The target is Mobile element protein, from Alphaproteobacteria.

Target sequence: MKQYAGIDVSLEYSSVCVVDADGCIVREAKVLSEPDALIAWFAEHGVAMERIGLEACPLSQWLYAGMTKADLAVELIETRHARAAFRTMPVKTDKKDARGIAQLMRLGWFRPVHCKSLPAQEVRALLTARKLIQGKLHDIE

Starting minibinder sequence: GLSRRERRRLRRRKRRLARRLIYQAFKEMMREIEEVLEKADDDGDDGDSRKKTRSKIISIIKSALNLIDAILALVLN

Modelled complex:
């Protein structure tokens, strides 16, 4: 049975949605936005994904690199294309997030992107900023 | 004046608001960086173009961090 996933990346936790070939939601979760956490989650899920979609953004490029090394079937998709697909020819989904991305993966309605990766200096700056922001959020909890 | 219970409720509401605004600021920061990267793909790879792109990305990150500090100061005083 083929399954497809979409991931909506955020600061601390990413939303993950898995759909089957008919588009029915199999599972949804919040998973820490780090490569090892996502790799572990998909391993525990126990069914290999046919495709895992990530909307291209600076943080998702970091996640994509780790997930690809773990042989997960992950694809980066263009932000503009994903938004256009939802607006002009939307699948039956209420959200432009993990559920919508999972449906794009199921339907094959995406353009894989090979974005220029952020240079290492800019990646370090982004991850440092993420850690600082996480600390500020934890301090006010 | 506010009772002890009312002050606790206000602090919790302020913390929830601050958290929402910080998550939104981070999301906007990522969107802005992606737009810069998409435009850089159109402009080519010369050294001056890369320096300009790096400067824009660093500026976006600094602005987002400044905004987050302002949110903390205004909402949580």
């Amino acid at each position: 049975m083929k399954q497809y996933a979409g991931i909506d990346v955020s600061l601390e936790y990413s939303s993950v949605c898995v759909v089957d070939a008919d588009g029915c939601i199999v599972r949804e979760a919040k998973v820490l936005s780090e490569p090892d956490a996502l790799i572990a989650w998909f391993a525990e899920h126990g069914v290999a994904m046919e495709r895992i979609g990530l909307e291209a953004c600076p943080l998702s490029q970091w996640l994509y690199a780790g997930m690809t090394k773990a042989d997960l079937a992950v694809e980066l998709i263009e932000t503009r294309h994903a938004r256009a697909a939802f607006r002009t020819m939307p699948v039956k989904t209420d959200k432009k997030d993990a559920r919508g991305i999972a449906q794009l993966m199921r339907l094959g309605w995406f353009r894989p992107v090979h974005c220029k990766s952020l240079p290492a200096q800019e990646v370090r700056a982004l991850l440092t900023a993420r850690k600082l922001i996480q600390g500020k959020l934890h301090d006010i909890e | 004046g506010l009772s002890r219970r009312e002050r606790r409720r206000l602090r919790r509401r302020k913390r929830r608001l601050a958290r929402r605004l910080i998550y939104q600021a981070f999301k906007e920061m990522m969107r802005e960086i992606e737009e810069v990267l998409e435009k850089a793909d159109d402009d080519g790879d010369d050294g001056d173009s890369r320096k300009k792109t790096r400067s824009k990305i660093i500026s976006i990150i600094k602005s987002a961090l400044n905004l987050i500090d302002a949110i903390l100061a205004l909402v949580l005083n």

All structures and binding outcomes here come from computational prediction, and none has been measured experimentally.

## Variant 1: I58H and D69N

Together, I58H and D69N in the binder's second helix are predicted to destabilize the complex relative to the starting design, which remains the template. I58 only grazes target A125, whereas histidine hydrogen-bonds to target E122. At position 69, a salt bridge to target K136 becomes a hydrogen bond. Either substitution could be responsible.

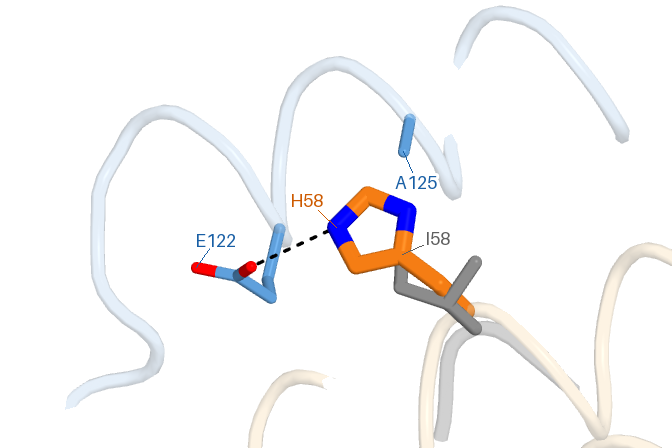
I58H is shown near target E122 and A125, with the old side chain gray, the new one orange and target residues blue. Each close-up shows one of several predicted models, with close polar atoms joined by dashes; the discussion ignores those that don't recur across predictions.

## Variant 2: M30V and L76M

Combining M30V and L76M is predicted to destabilize the complex, so neither is kept. M30, in the first helix, lies across target C57, P58 and L59, while the shorter valine reaches only C57. Position 76 still meets target I140. Elsewhere, binder R15 loses its hydrogen bond to the I140 backbone, and binder F26 loses target I133. Poorer coverage of the hydrophobic patch by valine is a plausible cause.

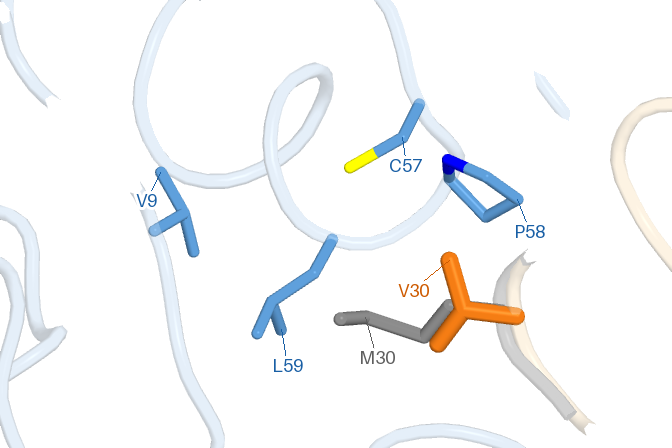
M30V is shown with target V9, C57, P58 and L59.

## Variant 3: K39E

K39E leaves predicted stability essentially unchanged, and the template stays. Neither side chain at this first-helix position makes a lasting contact with the target, which probably explains why reversing the charge matters so little.

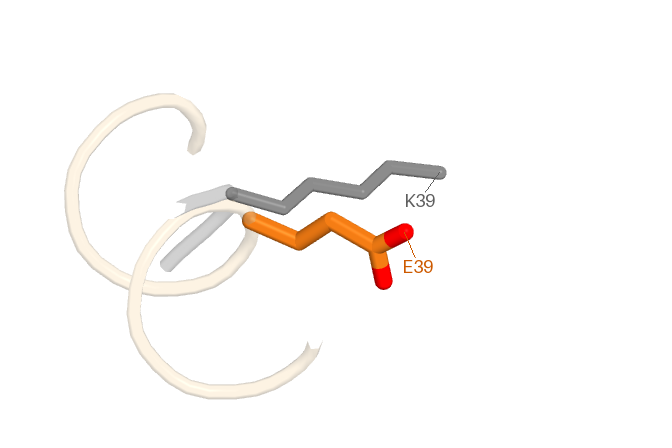
K39E is shown with no target residue near enough to draw.

## Variant 4: D41N and D69N

With D41N and D69N, the complex is predicted to be about as stable as before, and neither is adopted. Binder position 41 goes from resting against target K116 to merely brushing it, and N69 again hydrogen-bonds to target K136. The salt bridge therefore looks dispensable when a similarly sized polar group replaces it, making I58H the likelier culprit in variant 1.

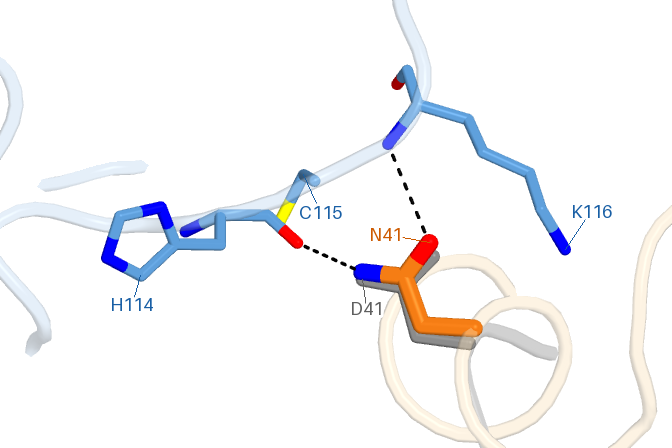
D41N is shown beside target H114, C115 and K116.

## Variant 5: D69W

D69W alone is predicted to destabilize the complex severely and is dropped. The template's aspartate pairs with target K136, but the tryptophan variant cannot be placed reliably. Since asparagine appears acceptable here, bulk or the loss of a polar partner for the lysine is a likelier problem than the missing charge.

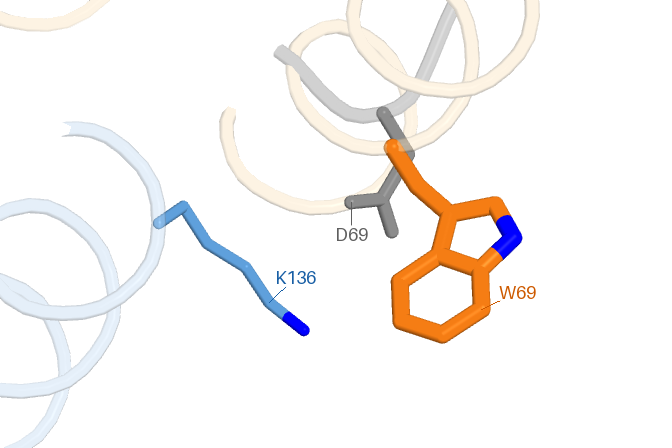
D69W is shown next to target K136.

## Variant 6: I68V

I68V is predicted to stabilize the complex, and this variant becomes the template. Valine, a methyl group smaller, keeps the second helix in touch with target I133. Binder R15 loses its hydrogen bond to the target I140 backbone and binder F26 loses I133, as in variant 2, so those contacts seem inessential. The contacts do not explain the gain.

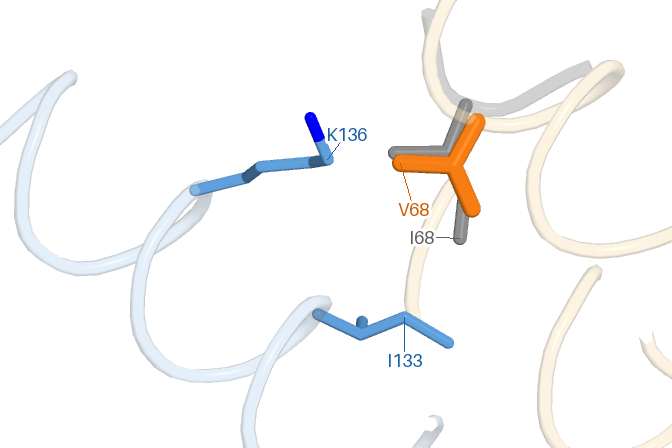
I68V is shown with target I133 and K136.

## Variant 7: Y23E and R54F

Pairing Y23E with R54F has no clear effect on predicted stability, so the I68V template stands. Y23, in the first helix, sits against target L11 and L137, whereas glutamate scarcely reaches L11. In the second helix, F54 keeps the arginine's contact with target E122 and adds Q121. Binder R15 regains its backbone hydrogen bond, and binder R19 leaves target I140 and forms a salt bridge with target E12. Losses and gains may simply cancel.

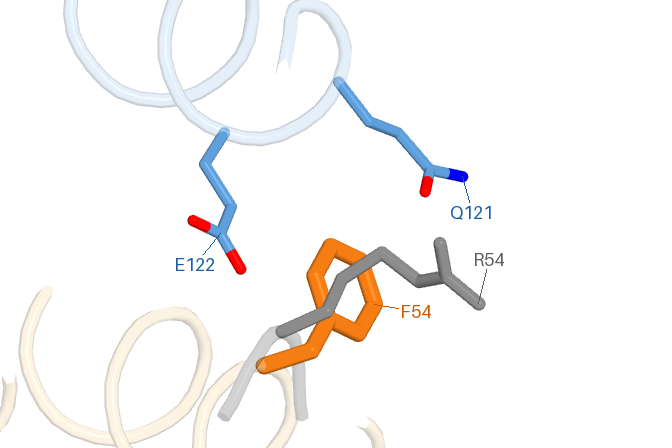
R54F is shown beside target Q121 and E122.

## Variant 8: R19L and R54G

A large destabilization is predicted for R19L with R54G, and both are discarded. R19, in the first helix, spans target L137 and I140, but leucine retains only L137. G54 all but loses target E122, and the binder shifts on the target. Leucine gives up reach and charge, while glycine removes a side chain and tends to weaken helices, so both may contribute.

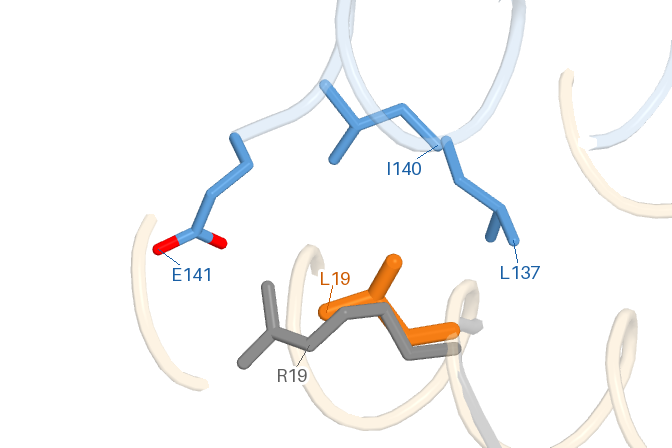
R19L is shown with target L137, I140 and E141.

## Variant 9: F26V and E34I

F26V and E34I, both in the first helix, are predicted to destabilize the complex sharply and are not retained. In the template, F26 nestles among target L11, L59 and R130, and E34 hydrogen-bonds to target T79. The variant has no dependable binding geometry. Valine probably underfills the ring's site, and isoleucine cannot make the side-chain hydrogen bond.

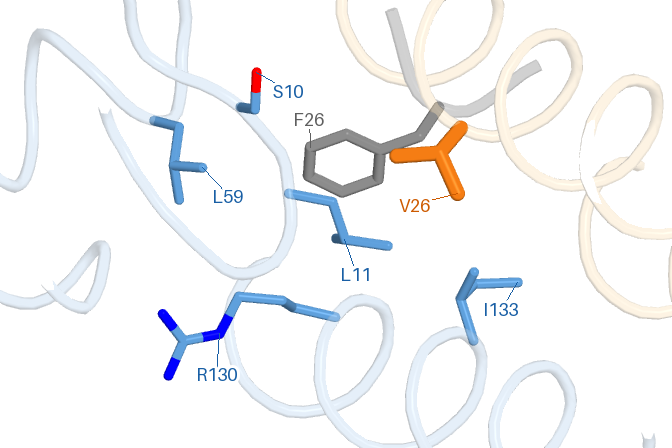
F26V is shown among target S10, L11, L59, R130 and I133.

## Variant 10: R19T and E34M

The template also stays after R19T with E34M, which is predicted to destabilize the complex greatly. No trustworthy docking emerges, so only the old contacts offer clues. Threonine is probably too short to span target L137 and I140, and methionine is a poor replacement for the glutamate's hydrogen bond to target T79.

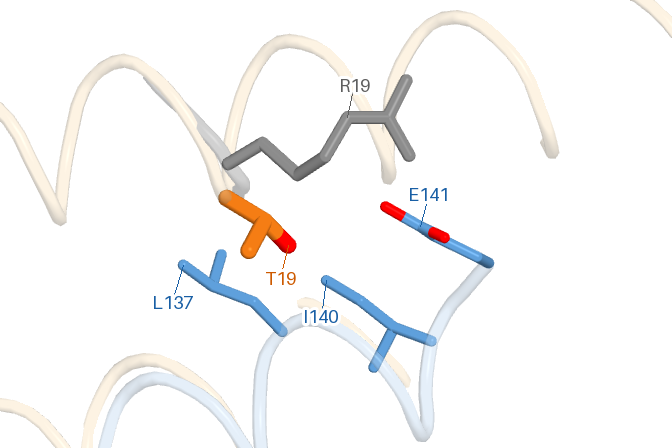
R19T, overlaid on the template's pose, is shown with target L137, I140 and E141.

## Variant 11: F26L and D69E

F26L plus D69E is predicted to be strongly destabilizing and is set aside. The binder's placement becomes uncertain, although both substitutions are conservative. Leucine lacks the flat ring that meets target L11, L59 and R130, and glutamate extends the charge that pairs with target K136 by a methylene. Shape may matter at either site.

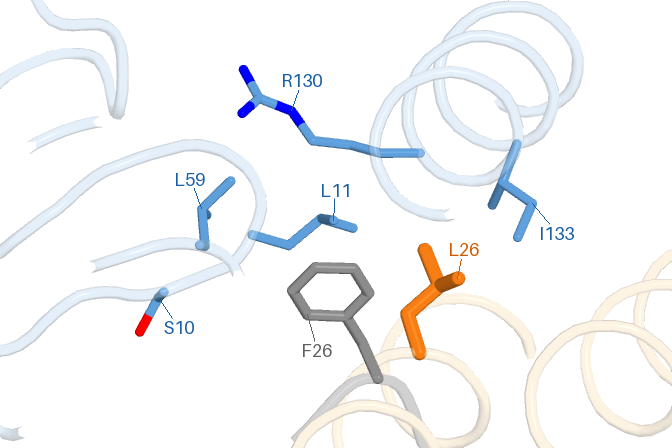
F26L is shown among target S10, L11, L59, R130 and I133.

## Variant 12: Y23W

By itself, Y23W is predicted to destabilize the complex drastically, so tyrosine stays. Y23 contacts target L11 and L137, while the tryptophan variant finds no convincing position. Because the smaller glutamate was tolerated in variant 7, albeit alongside R54F, the likely trouble is that the larger ring does not fit.

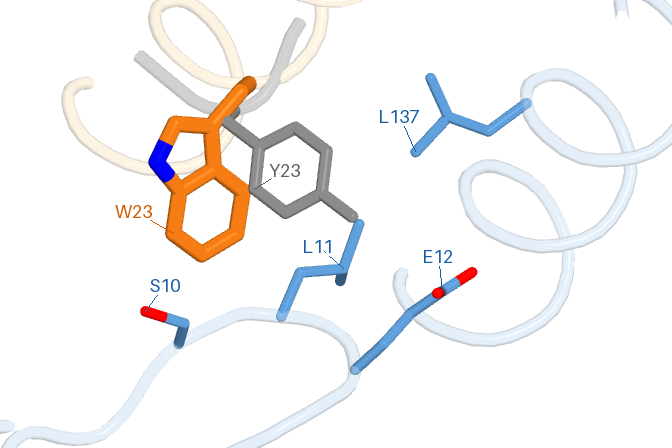
Y23W is shown with target S10, L11, E12 and L137.

## Variant 13: R19K and L72V

R19K with L72V is predicted to stabilize the complex, and both join I68V in the template. K19 keeps the arginine's contacts with target L137 and I140 and adds a salt bridge to target E141. Lysine suits this spot, with an aliphatic stem for the hydrophobic residues and a charged tip for the glutamate. In the second helix, V72 preserves the leucine's contacts with target K136 and I140, and binder V68 now reaches K136 too. The new ion pair and a closer helix fit could each help.

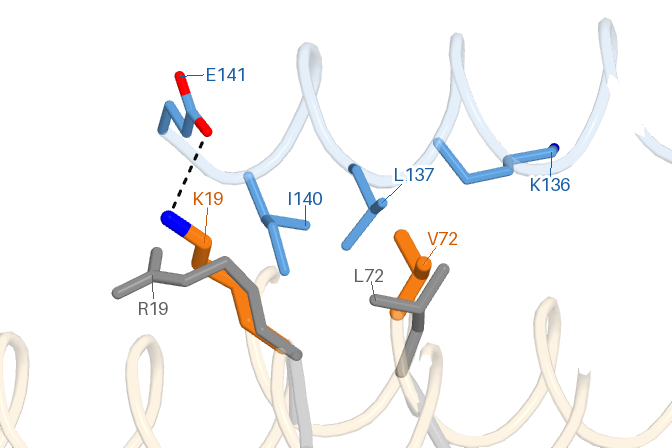
R19K and L72V are shown with target K136, L137, I140 and E141.

## Variant 14: F26H and M30R

Introducing F26H and M30R is predicted to destabilize the complex substantially, and the template is unchanged. H26 keeps target L11 but exchanges L59 and R130 for I133. R30 retains target C57 and L59, loses P58 and hydrogen-bonds to the target V9 backbone. That bond probably cannot repay the cost of placing polar groups against a largely hydrophobic surface.

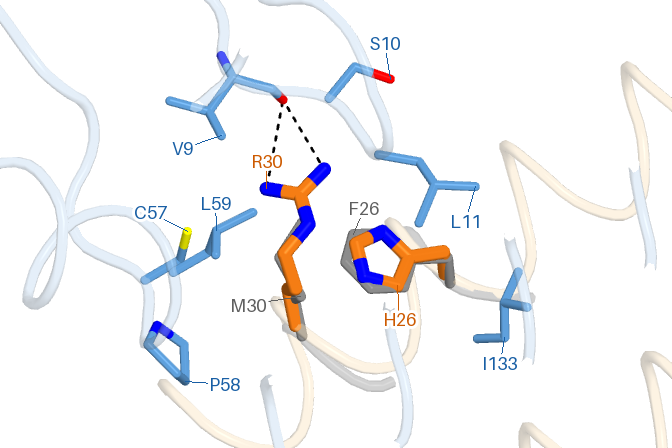
F26H and M30R are shown with target V9, S10, L11, C57, P58, L59 and I133.

## Variant 15: I33W

A large stabilization is predicted for I33W, which enters the template. Isoleucine at this first-helix position touches only target P58, whereas tryptophan bridges P58 and L126. Binder E34 gains contact with target C57 and a hydrogen bond to Q61, and binder R50 meets target P119. Meanwhile, binder L37, D41 and R54 stop resting against target L118, K116 and E122, respectively. The broad indole ring apparently fills hydrophobic space that isoleucine leaves open, outweighing those losses.

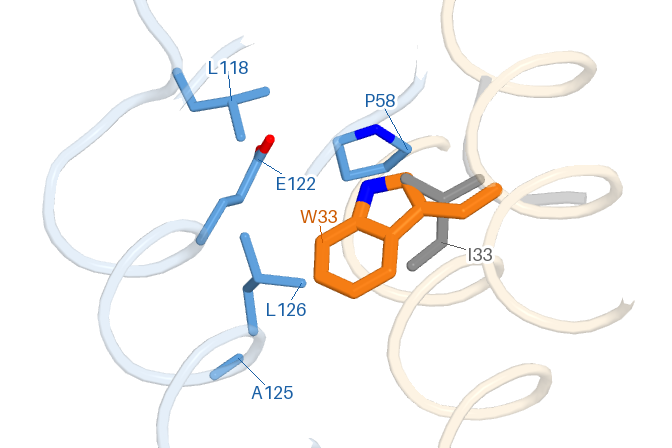
I33W is shown with target P58, L118, E122, A125 and L126.

## Variant 16: F26A and E34R

F26A combined with E34R is predicted to destabilize the complex heavily, and neither is carried forward. The resulting arrangement is too uncertain to interpret. Alanine removes the ring that contacts target L11, L59 and R130. Arginine puts a longer, oppositely charged side chain where E34 fits against target A56 and C57 and hydrogen-bonds to Q61.

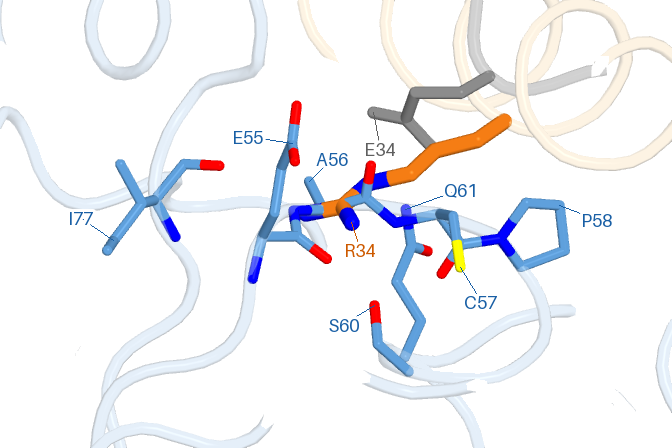
E34R, overlaid on the template's pose, is shown with target A56, C57, P58 and Q61.

## The resulting design

The best design is variant 15, carrying R19K, I33W, I68V and L72V. Its interface is modelled with confidence, and it is predicted to form a far more stable complex than the starting design.

Final sequence: GLSRRERRRLRRRKRRLAKRLIYQAFKEMMREWEEVLEKADDDGDDGDSRKKTRSKIISIIKSALNLVDAIVALVLN

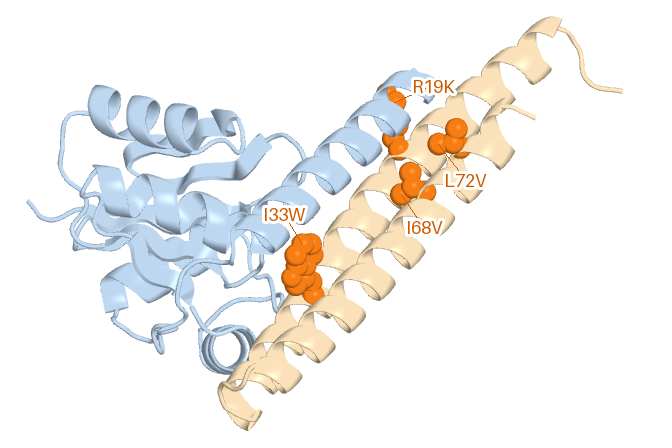
The whole final complex is shown with the target pale blue, the binder pale orange and the substituted side chains as orange spheres.

## What the target wants

The predictions favor a hydrophobic face on the binder's first helix: F26 against target L11, L59 and R130, M30 across target C57 to L59, and W33 bridging target P58 and L126. Flanking it, they favor a long, positive side chain at 19 near target E141, and glutamate at 34 to hydrogen-bond with target Q61. Evidence for W33 is direct, whereas positions 19, 26, 30 and 34 were only changed in pairs.

On the second helix, the predictions favor compact valines at 68 and, less certainly, 72, facing target K136 and I140, with aspartate or asparagine at 69 to partner K136. They disfavor tryptophan at 23 or 69 and probably histidine at 58. Every variant that replaces F26, M30 or E34, or puts a shorter, uncharged residue at 19, is predicted to be less stable. Added bulk appears to pay where there is hydrophobic space to fill, as at position 33.